The target is the protein component of ribonuclease P from Parvularcula, part of the enzyme that trims precursor transfer RNAs. The site spans a helix, neighbouring strands and the loops beside them.

Target sequence: MALARLRRRSDFLALRHGKRASRRAFLLQALPNGTDEVRIGFTVTKKLGNAVMRNRIKRRLRAAAAAVFPEHAAPGHDYNLLARPHAATLSFPALLDDLRSALVEAGGSIPPR

The binder is a nanobody with this starting sequence: QVQLQESGGGLVQAGGSLRLSCAASERNSSIVAIGWFRQAPGREREFLAQIGWRSGVTYYAESVKDRTTISRDNAKNTVYLEMNNLNADDTGIYFCAARVRSSGGLFLRFAYWGQGTQVTVSS

Structure prediction before any mutation:
Amino acid sequence: MALARLRRRSDFLALRHGKRASRRAFLLQALPNGTDEVRIGFTVTKKLGNAVMRNRIKRRLRAAAAAVFPEHAAPGHDYNLLARPHAATLSFPALLDDLRSALVEAGGSIPPR
Amino acid sequence: QVQLQESGGGLVQAGGSLRLSCAASERNSSIVAIGWFRQAPGREREFLAQIGWRSGVTYYAESVKDRTTISRDNAKNTVYLEMNNLNADDTGIYFCAARVRSSGGLFLRFAYWGQGTQVTVSS
């Protein structure tokens, strides 16, 4: 899967000034980036578990992003998914629904009627 | 391979409305989103609106969201852009563009572009 990634610490720090939407499994942060590209970061801290658990959480969040962002991501935005404890255990359909609603709240997407 | 053709441009009076069409010709069902952009002479291309191909989820640039609607005809491979209360700053070439699914993943940029349709707003 070829997702453009946030790589610089300054890019992650800038997202603190952007819009936010909190869900059970993650905090979504979103900020315009001055380009026509979308970049996506995933933050899974050591507080969430050992390496096996953190890799599971990253895999689940990346899979959800691959399913949702192509139709929902706004052009020219940086996004970060900061993992929360439910990221490991929330059902995958619920994770997708939460990501869709978070993009409405923080990303400015408008659901169909 | 995706081919896009804009139509519906032309001369419009200030205060009026436009309705542009983007017809998508696709041999594979690879489109994931359609976006509308515009470019005035001497300026950089400006994003206006986007619609998710399957989902119908929309996103609008803040500068135009109050007077702009993007929609898709369920029976056709056609996306529409409507914009009201036009003024001279809305003059430019309007482009539709497609974001497509690629093998093995996700591409979030608009890779395919139409040739554009001119919109000119007169007073």
């Amino acid at each position: 899967m070829a997702l453009a990634r946030l790589r610089r610490r300054s890019d992650f720090l800038a997202l603190r000034h952007g819009k936010r939407a909190s869900r059970r499994a993650f905090l979504l942060q979103a900020l315009p980036n001055g380009t026509d590209e979308v970049r996506i970061g995933f933050t899974v801290t050591k507080k969430l578990g050992n390496a096996v658990m953190r890799n599971r959480i990253k895999r689940r969040l990346r899979a959800a992003a691959a399913a949702v962002f192509p139709e929902h991501a706004a052009p020219g935005h940086d996004y970060n998914l900061l993992a929360r404890p439910h990221a490991a255990t929330l059902s995958f359909p619920a994770l997708l629904d939460d990501l869709r609603s978070a993009l409405v709240e923080a990303g400015g997407s408008i659901p169909p009627r | 391979q995706v081919q896009l053709q804009e139509s519906g441009g032309g001369l419009v009076q200030a205060g009026g409305s436009l309705r542009l069409s983007c017809a998508a010709s696709e041999r594979n069902s690879s489109i994931v989103a359609i976006g509308w952009f515009r470019q005035a002479p001497g300026r950089e291309r400006e994003f206006l609106a986007q619609i998710g191909w399957r989902s119908g989820v929309t996103y609008y640039a803040e500068s135009v969201k109050d007077r702009t609607t993007i929609s898709r005809d369920n029976a056709k491979n056609t996306v529409y852009l409507e914009m009201n209360n036009l003024n001279a700053d809305d003059t430019g070439i309007y482009f539709c563009a497609a974001r497509v699914r690629s093998s093995g993943g996700l591409f979030l940029r608009f890779a395919y572009w139409g040739q554009g349709t001119q919109v000119t707003v007169s007073s």

Positions are numbered sequentially along each chain, without an antibody numbering scheme. Every structure and binding outcome here is computed, not measured. Each candidate carries binder mutations and is compared with the parent sequence, the best design so far, which it replaces only if it does better.

Are V to S at position 57 and T to I at position 58 predicted to favour or disfavour binding? They do neither, and the parent sequence stays. In CDR2, S57 gives up valine's packing on target H72, while I58 gains packing and a backbone hydrogen bond with target I110. Binder R45 loses its salt bridge to target D36, so gains and losses may cancel.

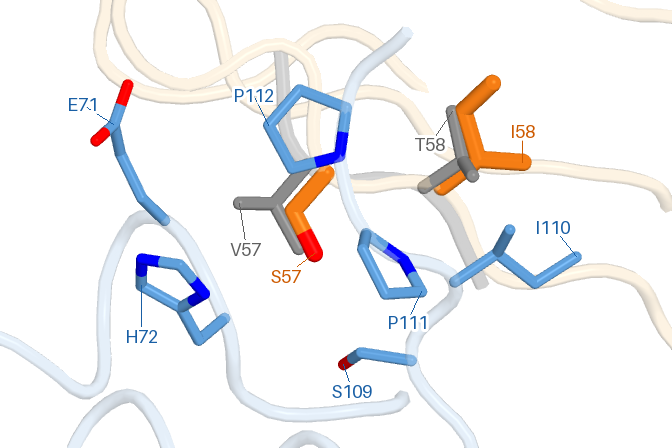
V to S at 57 and T to I at 58 near target H72 and I110, with old side chains gray, new ones orange and target residues blue. These views use one predicted model apiece and draw its polar contacts as dashes; the text counts only contacts that most of the models share.

Is it true that L to I at position 108 and F to Y at position 110 would leave predicted binding unaffected? No, it would drop, and the candidate cannot be placed reliably. In CDR3, L108 rests on target V38, I40, F69 and P70, whereas F110 only grazes target P75. Isoleucine, branching near the backbone, may fit that hydrophobic patch poorly.

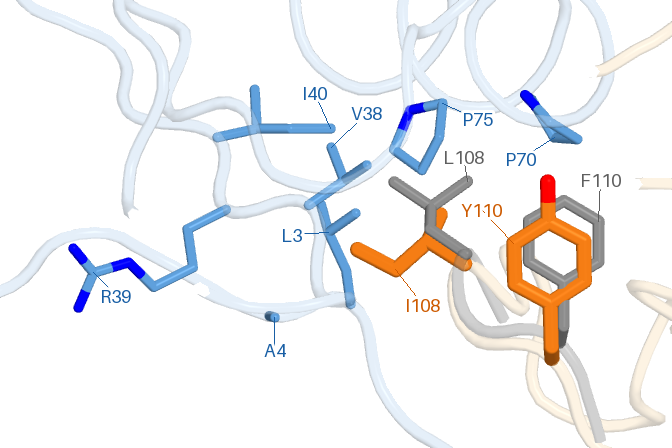
L to I at 108 and F to Y at 110, with target V38, I40, P70 and P75.

With Q to Y at position 50 and G to H at position 52, is the binder expected to keep, gain or lose binding? It is likely to lose a great deal, and no dependable pose emerges. Binder Q50 hydrogen-bonds to the backbone of target A73, and G52 lies just beside target E71. Two rings may crowd this part of CDR2.

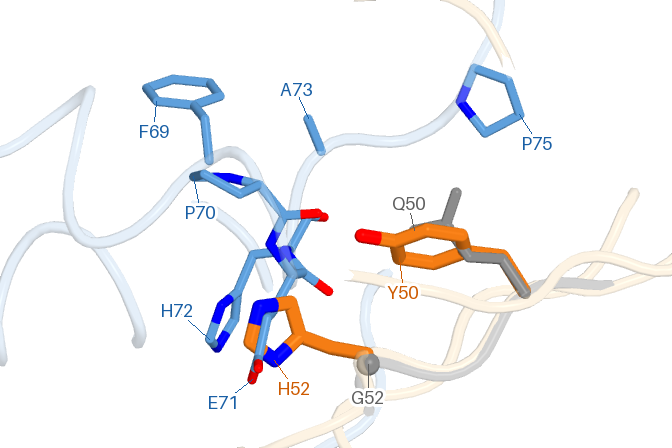
Q to Y at 50 and G to H at 52, laid onto the earlier pose near target E71 and A73.

Are R to K at position 54 and R to A at position 99 a predicted help, a hindrance or neither? A hindrance, with the pose left uncertain. Binder R54 forms a salt bridge with target E71, and R99 in CDR3 lies against target P70 and hydrogen-bonds to its backbone. Lysine keeps the charge, but alanine cannot supply that side-chain bond.

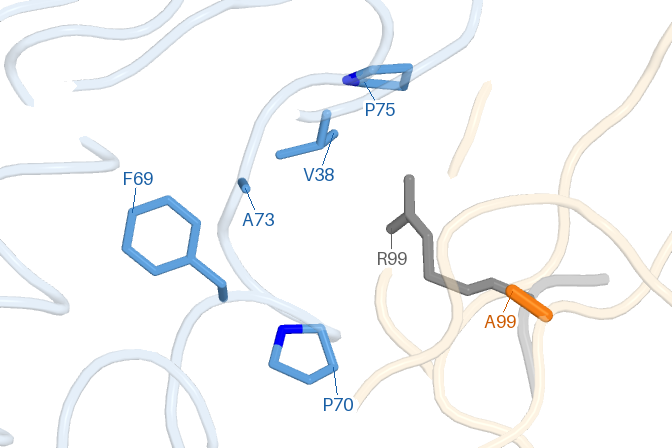
R to A at 99, with target P70 and A73.

Do S to V at position 55 and T to A at position 58 favour or disfavour modelled binding? They strongly disfavour it. Binder S55 bonds to target E71 through both backbone and side chain, while T58 only brushes target S109 and I110. Valine lacks the hydroxyl, but without a credible pose the cause stays open.

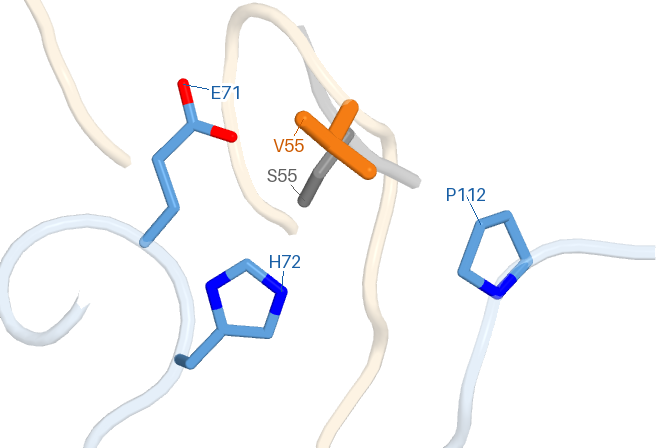
S to V at 55, beside target E71 and H72.

Would R to K at position 54, L to F at position 106 and L to I at position 108 leave predicted binding unchanged? No, it would fall. The mutations affect the salt bridge to target E71 and CDR3's packing on target L3, V38, I40, F69 and P70. No trustworthy pose shows which matters, though I108 again accompanies a loss.

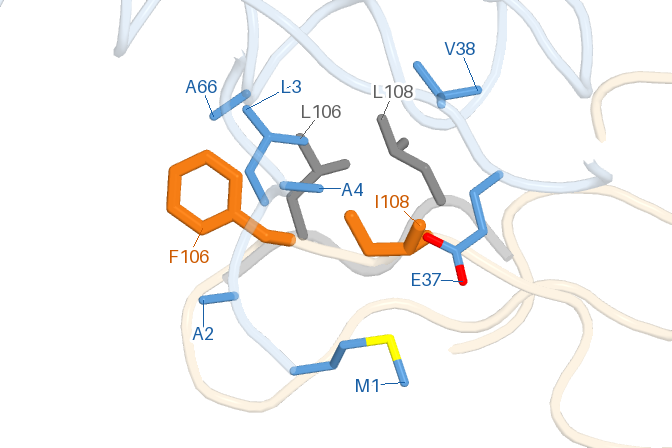
L to I at 108 and L to F at 106, near target L3 and V38.

What is expected of R to F at position 99 with F to T at position 107? A large loss of binding, with no settled pose. Binder F107 has no lasting target contact, so suspicion falls on losing R99, whose hydrogen bond to target P70 a phenyl ring cannot reproduce.

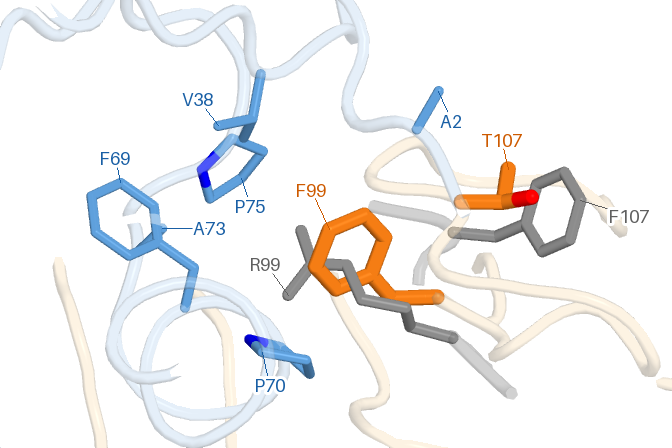
R to F at 99 and F to T at 107, with target F69, P70 and A73.

What is the predicted verdict on V to L at position 32, G to V at position 56 and L to V at position 108? A severe hindrance, and the placement is unreliable. V32 in CDR1 touches target P70, and G56 skims target P112. Valine may be too bulky for the CDR2 turn or too short for the patch under binder 108.

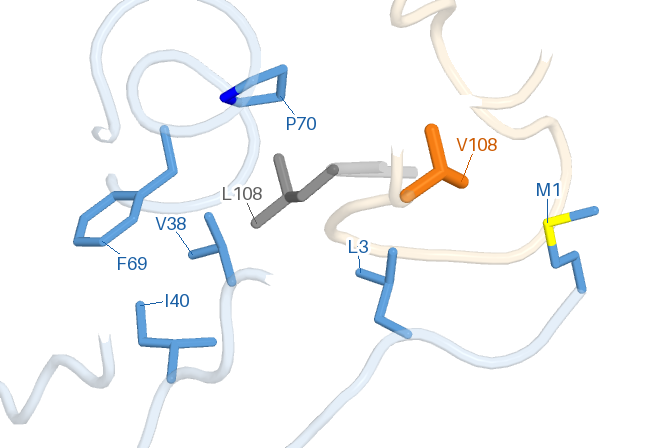
L to V at 108, facing target V38, I40 and F69.

Is L to F at both positions 106 and 108 predicted to favour or disfavour binding? It favours binding, and this candidate becomes the parent sequence. Binder F108 covers target L3, V38, I40 and F69, while F106 keeps target L3 but leaves P70. Binder W53 gains a backbone bond to target E71, although Y59 and R99 shed some packing. The broader rings plausibly fill the hydrophobic surface better.

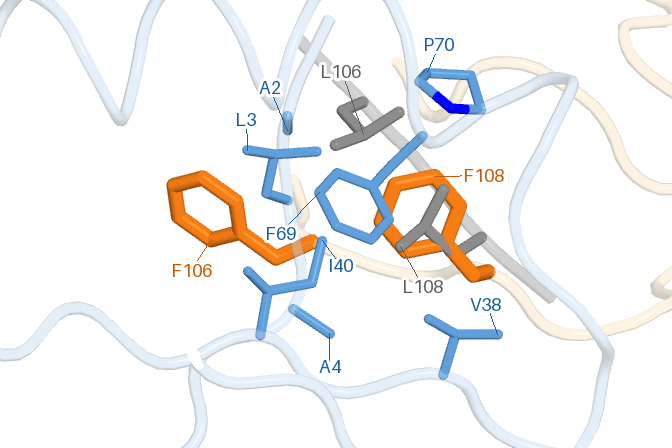
L to F at 108 and 106, with target L3, V38, I40 and F69.

Would predicted binding be unaffected by T to I at position 58, F to L at position 106 and F to I at position 108? No, it would drop sharply, with no convincing pose. Binder T58 already has a backbone bond to target I110 in this parent. Removing both rings from the surface around target L3 and V38 is the likelier cost.

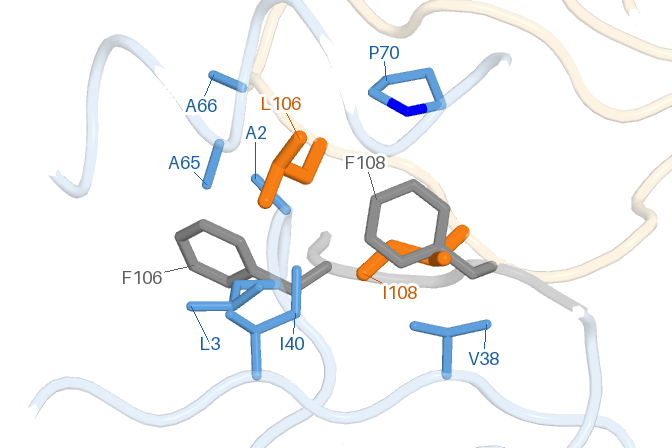
F to I at 108 and F to L at 106, near target L3, V38 and I40.

Should V to L at position 57 and F to M at position 106 keep, gain or lose modelled binding? They lose much of it. Binder L57 keeps target H72 and S109 and adds V104, P111 and P112, while M106 trades target L3 for P70. Binder W53 loses its backbone bond to target E71, and R54 its salt bridge, which the extra packing apparently cannot offset.

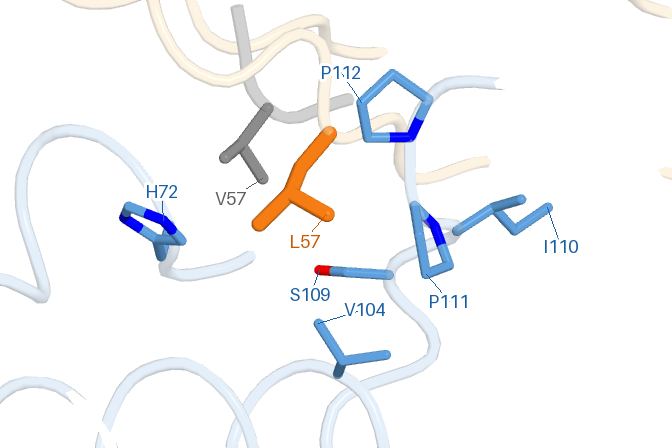
V to L at 57, among target H72, V104, S109 and P112.

Are V to H at position 32 and R to K at position 54 expected to help or hinder? They help, and both enter the parent sequence. Binder H32 still rests on target P70, and K54 keeps the backbone bond to target E71 without the salt bridge. The gain may arise elsewhere: binder F106 and F108 leave target L3, F106 pairs backbone to backbone with target I40, and R99 adds a bond to the backbone of target A73.

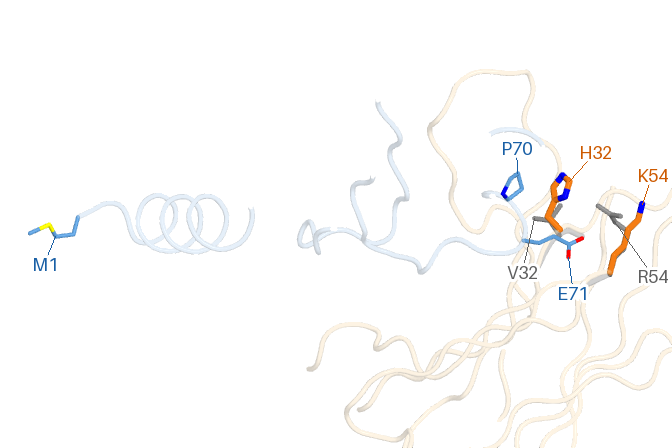
V to H at 32 and R to K at 54, beside target P70 and E71.

Do K to S at position 54, G to T at position 56 and F to L at position 108 favour or disfavour predicted binding? They disfavour it heavily, leaving the pose in doubt. Binder F108 packs on target V38, I40 and P70 and pairs with the V38 backbone. Leucine may hold that arrangement less well, or the other mutations may distort CDR2 near target E71.

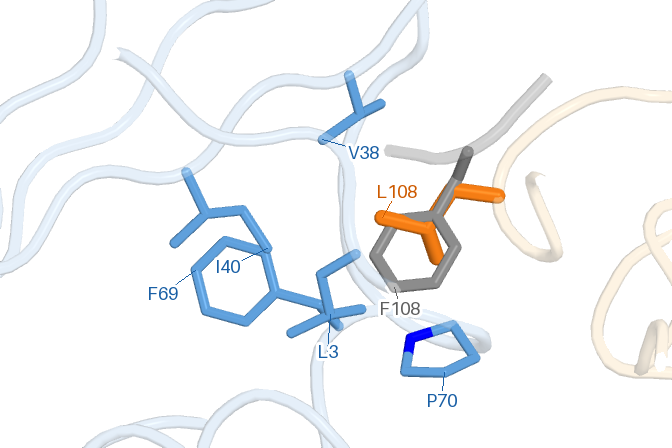
F to L at 108, with target V38, I40 and P70.

Is it true that S to F at position 55 and F to T at position 107 would leave modelled binding unaffected? No, it would fall steeply. Binder F55 swaps a side-chain hydrogen bond to target E71 for packing, and T107 touches target E37 where phenylalanine lay on R39. Binder R99 and F110 lose packing on target P70 and P75, respectively. Yet W53 and G56 gain backbone bonds to target E71, so the contacts explain the fall only partly.

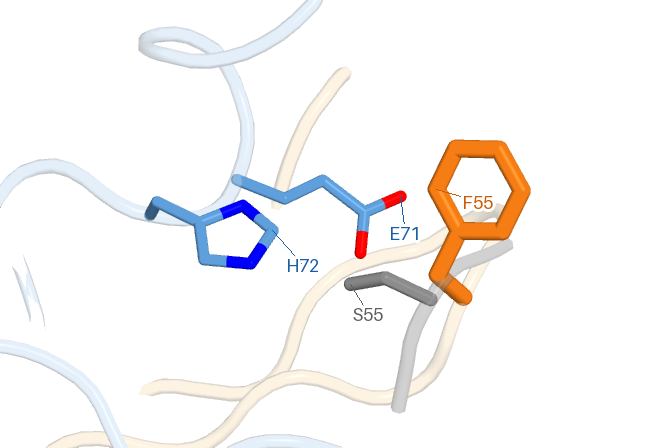
S to F at 55, beside target E71 and H72.

Is a candidate with G to S at position 52 and F to T at position 107 expected to keep, gain or lose binding? It is likely to lose heavily. Binder S52 adds a hydrogen bond to the backbone of target E71, but T107 again exchanges target R39 for E37. Binder F106 loses its pairing with target I40 and its packing on F42, suggesting a loosened CDR3.

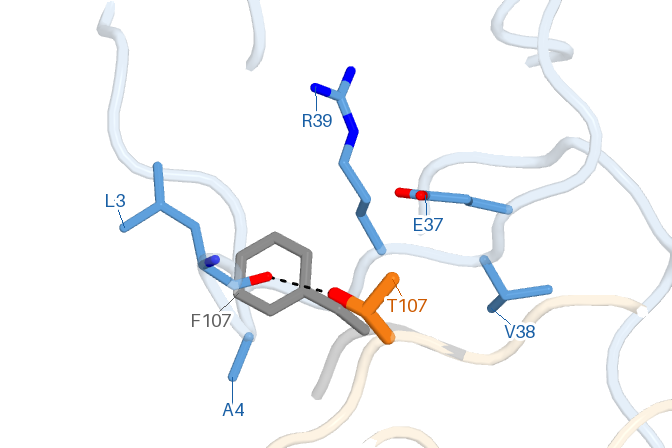
F to T at 107, near target E37 and R39.

How do predictions judge H to N at position 32, F to Y at position 106 and F to I at position 108? As a major hindrance. Binder N32 stays on target P70, but the pose shifts. Y106 and I108 lose their backbone pairing with target I40 and V38 and move toward target L3, while binder R109 loses a salt bridge to target E37. The added hydroxyl or the branched side chain may unseat CDR3.

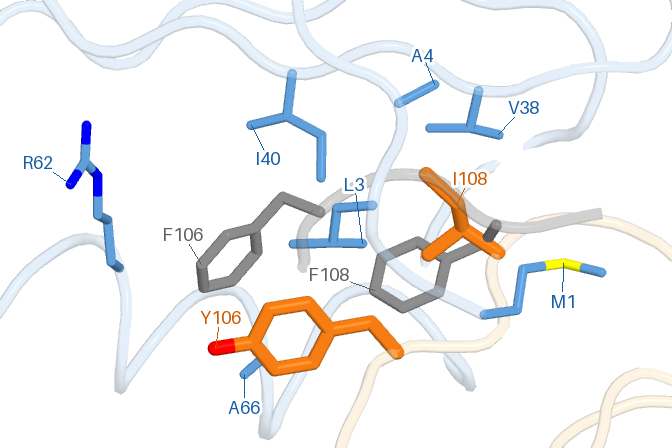
F to Y at 106 and F to I at 108 near target L3, V38 and I40, with the old binder laid onto the new pose.

Are G to S at position 52 and S to F at position 55 predicted to favour or disfavour binding? They strongly disfavour it. Both new residues press on target E71, with S52 gaining a side-chain hydrogen bond to it as position 55 loses one. Binder F106 again loses its pairing with target I40, so filling position 52 may disturb the fit well beyond CDR2.

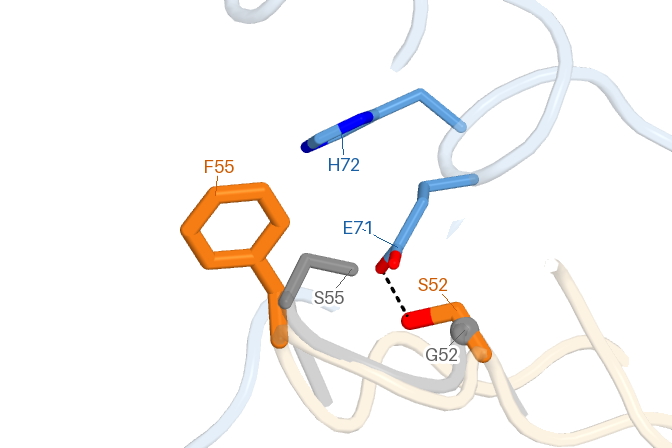
S to F at 55 and G to S at 52, with target E71 and H72.

Would S to F at position 55, G to D at position 104 and F to T at position 107 leave predicted binding unaffected? No, it would rise, giving a new parent sequence. Binder F55 packs on target E71, W53 and G56 gain backbone bonds to it, and H32 bonds to the backbone of target P70. T107 only skims target E37 to R39. The same pair at 55 and 107 fares badly without D104, so aspartate makes the difference in this combination. It merely grazes target R62, and charge attraction is a possible explanation that the contacts do not establish.

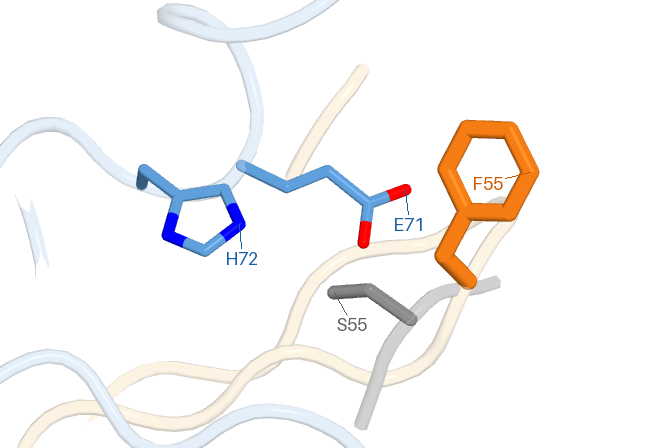
S to F at 55, next to target E71 and H72.

With K to R at position 54, F to S at position 55 and F to L at position 106, is binding expected to hold, grow or weaken? It is likely to weaken. Binder S55 regains its side-chain bond to target E71, but R54 forms no salt bridge, and G56 and V57 lose their backbone bonds there. Binder L106 keeps target F42, A65 and A66 but lets go of I40 and R62. Both loops appear less well anchored.

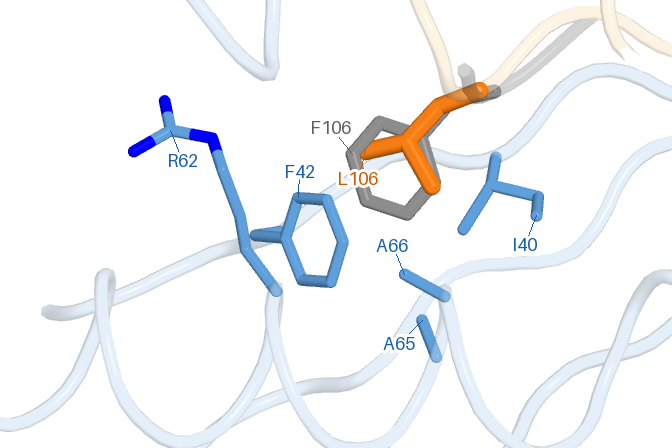
F to L at 106, with target I40, F42, R62, A65 and A66.

The best design carries H32, K54, F55, D104, F106, T107 and F108. Its modelled interface is confident, and it is predicted to bind far better than the starting nanobody.

Final sequence: QVQLQESGGGLVQAGGSLRLSCAASERNSSIHAIGWFRQAPGREREFLAQIGWKFGVTYYAESVKDRTTISRDNAKNTVYLEMNNLNADDTGIYFCAARVRSSDGFTFRFAYWGQGTQVTVSS

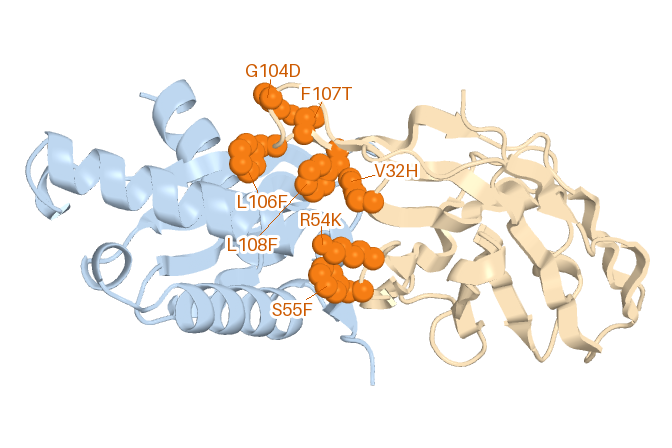
The whole final complex, with the target pale blue, the binder pale orange and side chains that differ from the start as orange spheres.

The predictions favour phenylalanine at binder positions 106 and 108, with their backbones paired to target I40 and V38. The first ring covers target I40, F42, R62, A65 and A66, and the second covers V38, I40, F69, P70 and A73. They also favour a CDR2 turn, positions 53 to 57, that surrounds target E71 with backbone hydrogen bonds; a salt bridge there appears dispensable. Polar side chains at binder 32, 50 and 99 bond to the backbone of target P70 or A73, while aromatic F47 and Y59 cover target P75, and Y60 covers I110. Aspartate at 104 is favoured alongside F55 and T107, a pair disfavoured without it.

Candidates fare worse in the predictions when they replace F106, put isoleucine or valine at 108, remove R99, or enlarge G52 or G56. Those mutations always come with others, so each is a caution rather than an isolated cause.